Nanobody variants against a DUF4259 domain-containing protein

The target is a DUF4259 domain-containing protein from Actinomycetes.

Target sequence: MGSWGTGPFDNDDAMDFFGELELADPDKAMTRVRDVLVATVERPGCLEVSEANVAVAAAALVAAGRSRFARSGSQVVDEWLSTHRPHASQDDQELAIRALDRVCGTDSEWLELWQTAGKEQDVRACVENLKRVLSS

Starting nanobody: EVQLVESGGGLVQAGGSLRLSCAASGFTLSEHQVGWYRQAPGKQRVVVASIGIYGWVYYPDSVKGRFTISRDNAKNTVYLQMNSLKPEDTAVYYCAKKRYLRGELIIHWGQGTQVTVSS

A model of the two together, with the target as the first chain:
């Protein structure tokens, strides 16, 4: 699965996840987003790269539901948001933050991959920006 | 090489049932979003059922409650059970796999199977 940047939708895992959501109405899409975030938080072992990529994308969609000014970094996703912007509750925001903490935690292949690639600072900046939007 | 081969189409009376099969090769079915589309004469190809990596399913209102998508990962095969068929369901039915590659949507289509519902 390919990646071309460090943003939430700069990888094929995130875009395929979006492709499954885009058929659903916003409420059903948000339910699916929540399911991914719960699975991430409750993941009992090492978090795999693809799982983490999808979790960051899911958190970015929650951030978009909290702020109409939040941008995904993908023209395709942002176009969908312009007509399908989901509603995100405070519980959704808190869940997304917990999932992002899990992704950046000690038991994550995702973070190890980015450390090895020399891009840890970039991906942590992406996560911190998402957390800032989610907390605002 | 990605291949999708549909079977199970045919002629059926209104109110009847058919089950379509789509045998996939060249990729692992459970790793992709796959679906069933149909094209009636003179119309655009439209989705009638979709199942994703996470098992999430989609049906448009026109077939919801009558059509059921399912998959058998051991056989690398996806199915469409069509019940309570109407003449309006007459179309060529296609199996398809879709994915994004570097931000672009790529769709692989099967050859199609004809379903004809007589009144």

All structures and binding outcomes here come from computation, and none has been measured.

The first round makes the swap S50P in the binder's CDR2, where serine grazes target Leu23. Is the predicted effect on affinity enhancing, neutral or detrimental? Neutral, so the starting design remains the baseline. Proline holds no lasting contact, which suggests that serine contributes little.

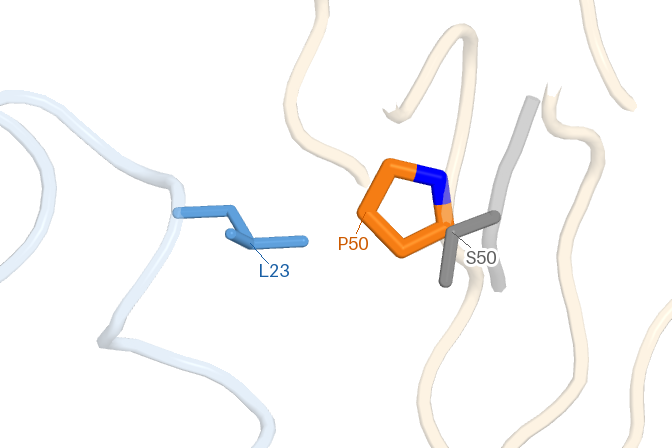
S50P beside target Leu23, with the old side chain gray, the new one orange and target residues blue. Only one of the repeated predictions is pictured each time, with dashes for its possible hydrogen bonds; the discussion ignores those that don't recur across predictions.

Binder Tyr58, also in CDR2, rests against target Leu23. With Y58N, is modelled binding tightened or loosened? Seemingly neither, and the baseline stays. Asparagine still meets Leu23 and hydrogen-bonds to target Arg32, perhaps making up for the missing ring.

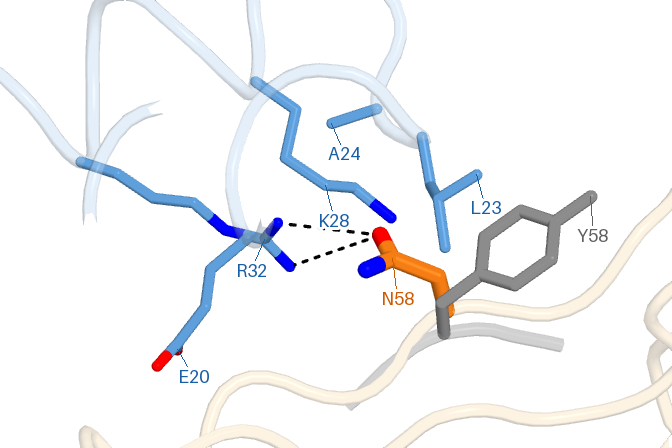
Y58N with target Leu23 and Arg32.

Y58N+K98Y+R99K adds two CDR3 swaps, at Lys98, which forms a salt bridge with target Glu22, and Arg99, which brushes target Met1, Asp12 and Asp16. Is this predicted to improve on the baseline? No, it is roughly equal and is set aside. Tyr98 lies against target Gly19 and Leu23 and hydrogen-bonds to Glu22, while Lys99 pairs with Asp16. Binder Ile53 and Tyr54 lose contacts with target Glu20, so gains and losses may cancel.

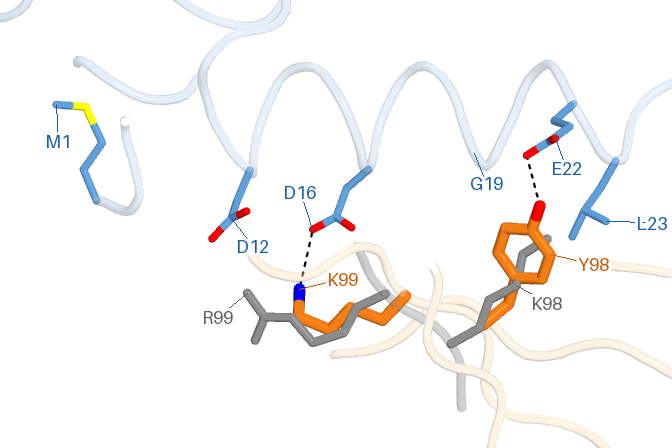
K98Y and R99K with target Asp16, Gly19, Glu22 and Leu23.

Y54V removes a CDR2 ring that leans on target Phe17 and Glu20. Is predicted binding stronger or weaker? Weaker, and tyrosine stays. Valine hardly reaches Glu20 and misses Phe17, probably because it is too short to cover the same surface.

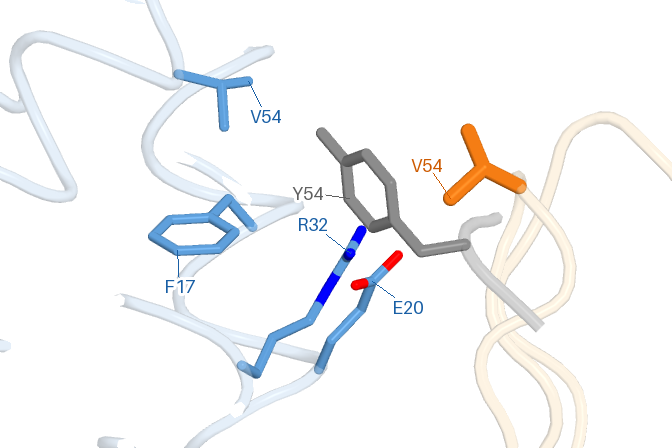
Y54V with target Phe17 and Glu20.

Y58D puts an acid in place of the tyrosine against target Leu23. Is this variant expected to bind less or more avidly than the baseline? More avidly, and it becomes the baseline. Aspartate keeps the Leu23 contact and forms salt bridges with target Lys28 and Arg32. Since the similarly sized but uncharged asparagine makes no clear difference, the negative charge likely accounts for the gain.

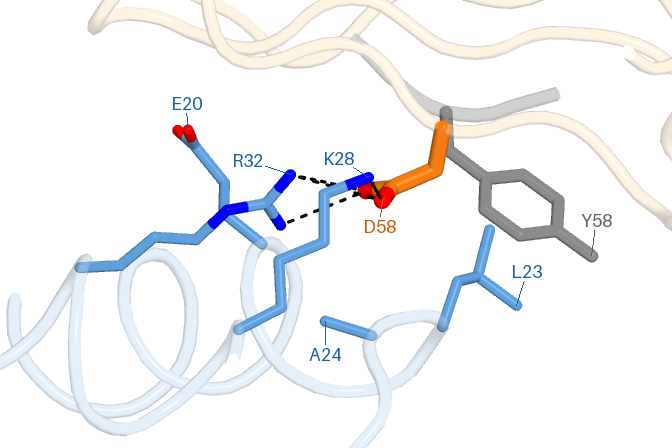
Y58D with target Leu23, Lys28 and Arg32.

Next comes V57I+K98R+L101R. In the new baseline, Val57 of CDR2 makes backbone hydrogen bonds to target Lys28 and Arg32, while in CDR3 Lys98 only skims target Gly19 and Glu22, and Leu101 skims target Asp12. Is the predicted result a better or a worse binder? A better binder, and all three swaps carry forward. Arg98 pairs with Glu22, hydrogen-bonds to the Gly19 backbone and lies along target Leu23. Ile57 and Arg101 make only glancing contact, and binder Asp58 loses its bridge to Lys28. The reach and hydrogen-bonding tip of Arg98 offer a plausible explanation, though this round does not separate the swaps.

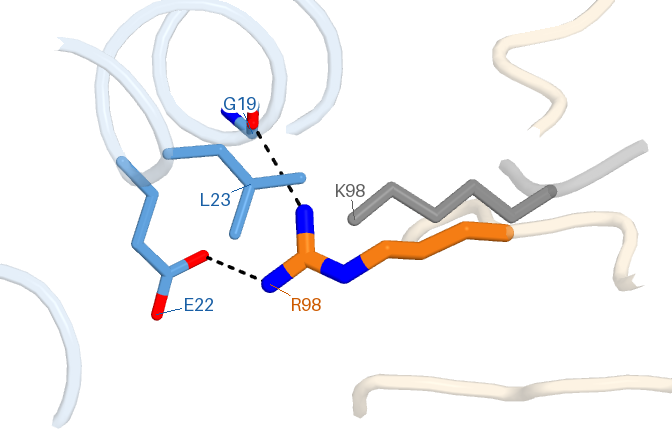
K98R with target Gly19, Glu22 and Leu23.

I57T+R98E+R99K changes that arginine, along with Ile57, which grazes target Arg32, and Arg99, now paired with target Asp16. Is the computed effect on affinity enhancing, neutral or detrimental? Strongly detrimental, so the baseline holds. Thr57 makes a backbone hydrogen bond to Arg32 and Lys99 keeps the Asp16 bridge, but Glu98 merely brushes target Leu23. Placing an acid near target Glu22 is the likeliest of the three causes.

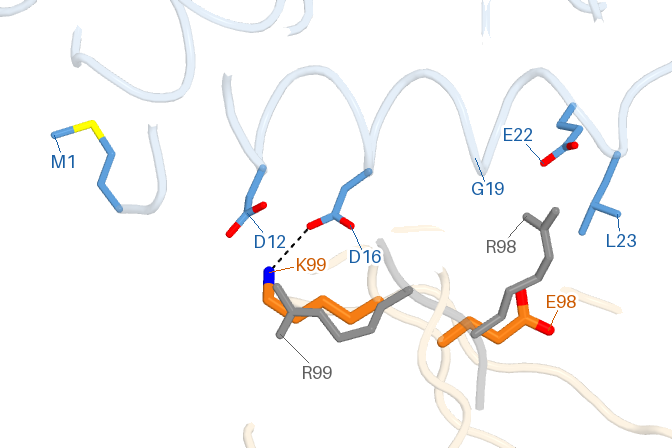
R98E and R99K with target Asp16, Gly19 and Glu22.

Y100L replaces a CDR3 tyrosine that nestles among target Met15, Phe18, Gly19 and Val76, hydrogen-bonding to target Glu22 and, through its backbone, to Asp16. Is predicted binding tightened or loosened? Greatly loosened, by the look of it, and the swap is dropped. Leucine retains only Met15 and Phe18. The site appears to need the broad ring and its hydroxyl, which a smaller, purely hydrophobic side chain cannot replace.

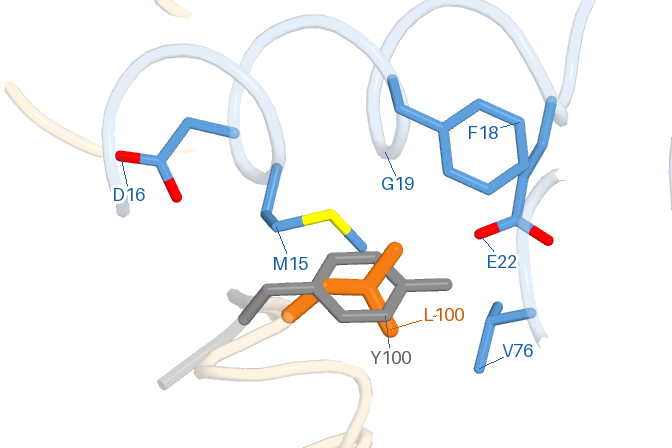
Y100L with target Met15, Phe18, Glu22 and Val76.

Q33Y+D58L+R99H alters all three binder loops. Gln33 in CDR1 touches target Glu20 and bonds to the Gly19 backbone, Asp58 meets target Ala24 and pairs with Arg32, and Arg99 pairs with target Asp16. Is an improvement predicted? No, a large step backward, and none is kept. Tyr33 rests on target Glu20 and Leu23, Leu58 keeps only Ala24, and His99 scarcely reaches Asp16. The combined loss of polar contacts may be responsible.

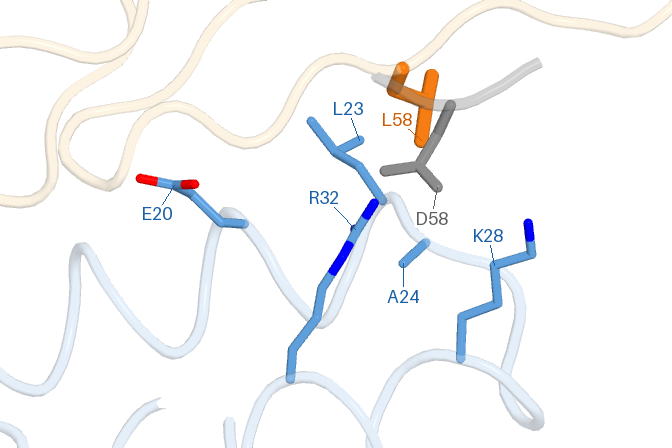
D58L with target Ala24 and Arg32.

R98F alone replaces the arginine that engages target Gly19, Glu22 and Leu23. Is modelled binding stronger or weaker? Much weaker, so arginine stays. Phenylalanine preserves the Leu23 contact but offers neither the salt bridge nor the hydrogen bond, suggesting that these supply much of arginine's value.

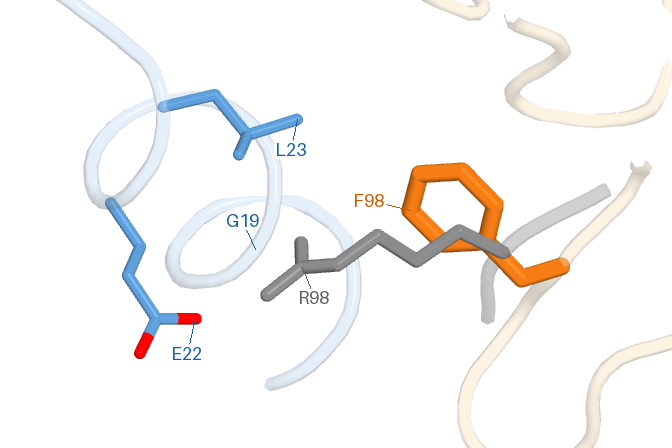
R98F with target Gly19, Glu22 and Leu23.

D58F exchanges the aspartate that touches target Ala24 and pairs with Arg32 for an aromatic ring. Should we expect it to bind less or more avidly? About equally in the prediction, and aspartate is retained. Phenylalanine spreads over target Leu23, Ala24 and Lys28, and binder Asp61 picks up a salt bridge to Lys28. These contacts may offset the lost charge pair.

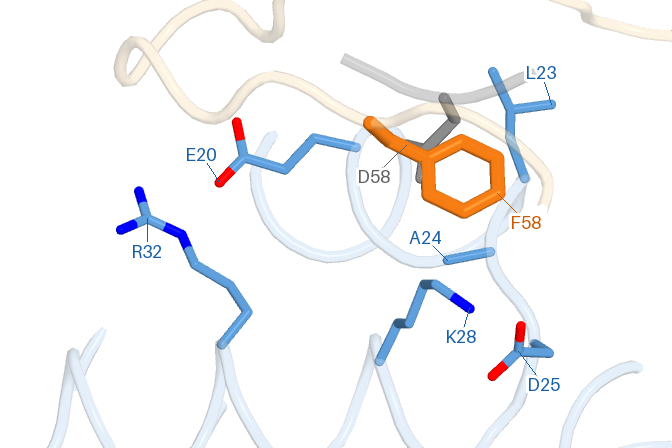
D58F with target Leu23, Ala24, Lys28 and Arg32.

R99Y replaces the CDR3 arginine paired with target Asp16. Does that make a better or a worse binder in the model? A better one, and it is the new baseline. Tyrosine only grazes Asp16, while binder Arg101 gains a salt bridge to target Asp12 and binder Gln33 loses its bond to target Gly19. The loop may settle differently, but tyrosine's own contacts do not explain the gain.

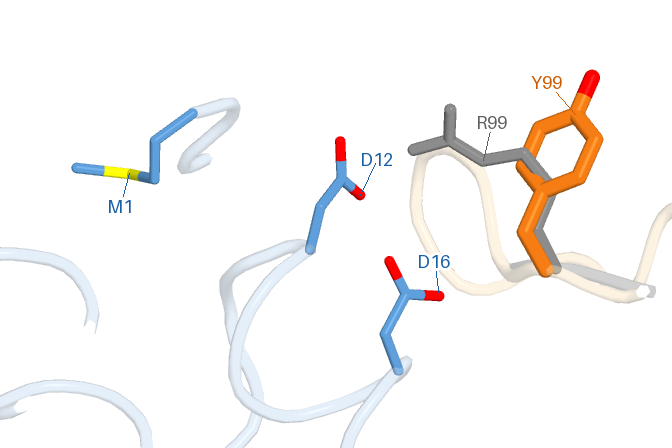
R99Y with target Met1, Asp12 and Asp16.

G52H+I53Y+R98N changes two CDR2 residues at target Glu20: Gly52, which skims it, and Ile53, whose backbone bonds to it. It also replaces the arginine paired with target Glu22. Is the predicted effect enhancing, neutral or detrimental? Severely detrimental, leaving the baseline unchanged. The variant cannot be placed reliably on the target, so its contacts are unknown. Crowding in CDR2 and the loss of Arg98 could both contribute.

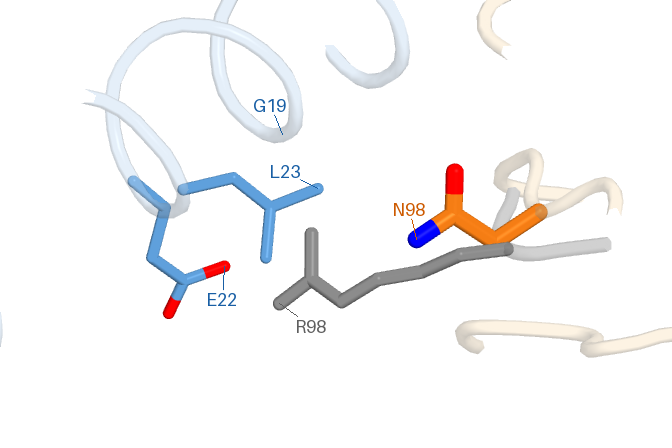
R98N with target Gly19, Glu22 and Leu23.

In D58N+Y99I+R102S, the outgoing aspartate touches target Leu23 and Ala24 and pairs with Arg32, the tyrosine brushes target Asp16, and the CDR3 arginine lies on target Trp4 with a backbone bond to Asp12. Is computed binding tightened or loosened? Loosened, it seems, and the swaps are dropped. Asn58 keeps only Ala24, Ile99 stays marginal, and Ser102 holds Asp12 but leaves Trp4. Losing either the salt bridge or the tryptophan contact could account for this.

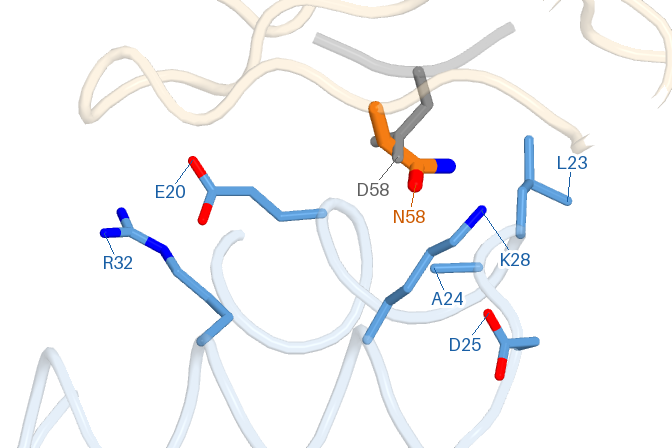
D58N with target Leu23, Ala24 and Arg32.

D58H changes only that aspartate, the partner of target Arg32. Is it predicted to improve on the baseline? No, it is a step backward and is not kept. Histidine touches target Leu23 and Ala24 and hydrogen-bonds to the Leu23 backbone. Unlike the contacts gained with phenylalanine, these apparently fail to repay the lost salt bridge.

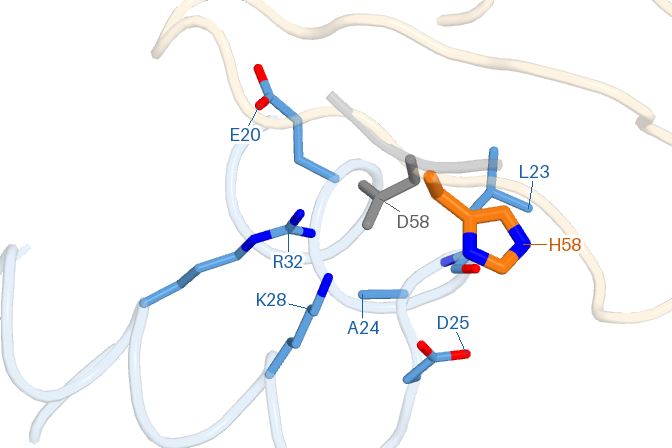
D58H with target Leu23, Ala24 and Arg32.

W56V replaces the CDR2 tryptophan that sits against target Phe17, Glu20, Arg32 and Val36. Is expected binding stronger or weaker? Far weaker, so tryptophan stays. Valine keeps Glu20 and Arg32 and adds a backbone bond to Glu20, but misses Phe17 and Val36, and binder Asp58 loses its salt bridge. The large ring probably covers this hydrophobic patch and may help position Arg32.

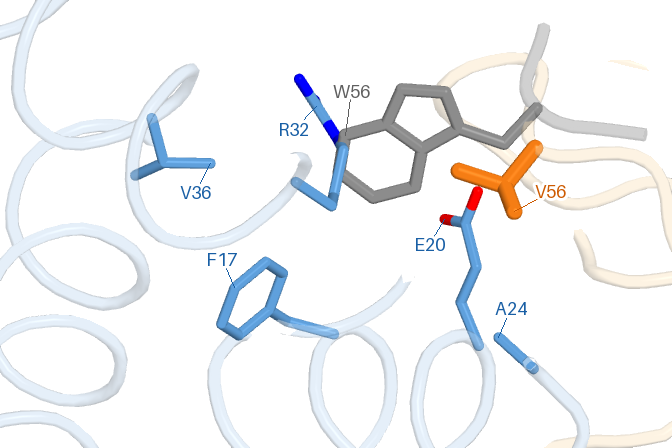
W56V with target Phe17, Glu20, Arg32 and Val36.

D58N+R98T+Y99K replaces the binder's partners for target Arg32 and Glu22, plus the tyrosine near target Asp16. Is it predicted to bind less or more avidly? Much less avidly, and the baseline stands. Asn58 hydrogen-bonds to Arg32 and Lys99 pairs with Asp16, but Thr98 finds no stable contact and binder Arg101 loses its bridge to target Asp12. The loss of Arg98 is again a likely contributor.

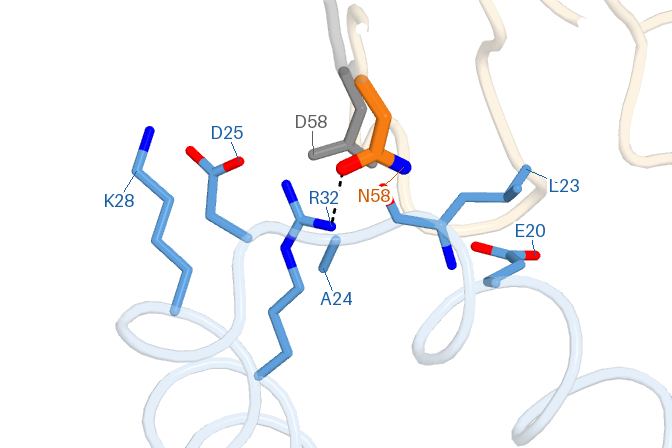
D58N with target Leu23, Ala24 and Arg32.

The best design overall carries V57I+Y58D+K98R+R99Y+L101R and is predicted to bind far better than the start.

Its sequence: EVQLVESGGGLVQAGGSLRLSCAASGFTLSEHQVGWYRQAPGKQRVVVASIGIYGWIDYPDSVKGRFTISRDNAKNTVYLQMNSLKPEDTAVYYCAKRYYRRGELIIHWGQGTQVTVSS

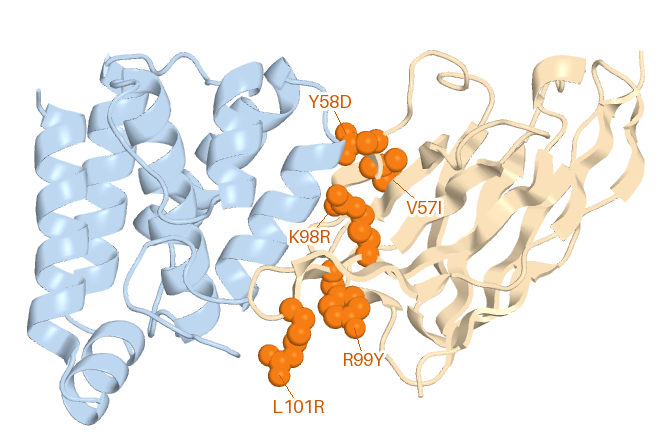
The final complex, with the target pale blue, the binder pale orange and side chains that differ from the start as orange spheres.

What does this target want from a binder? The predictions favor large aromatics on its helical surface: binder Trp56 against target Phe17 and Val36, binder Tyr100 against target Met15, Phe18 and Val76, and, less critically, binder Tyr54 beside target Glu20. They also favor arginine at binder position 98, facing target Glu22, since every variant that removes it fares far worse. At position 58 they favor aspartate opposite target Arg32, with phenylalanine comparable and histidine poorer. Tyrosine is preferred to arginine at 99 despite little direct contact. Binder Arg101 and Arg102 engage target Asp12 and Trp4, though neither is tested alone.

The changes to avoid, on these predictions, are shrinking the aromatics at 54, 56 and 100 to aliphatic side chains and replacing Arg98 with a neutral or acidic residue.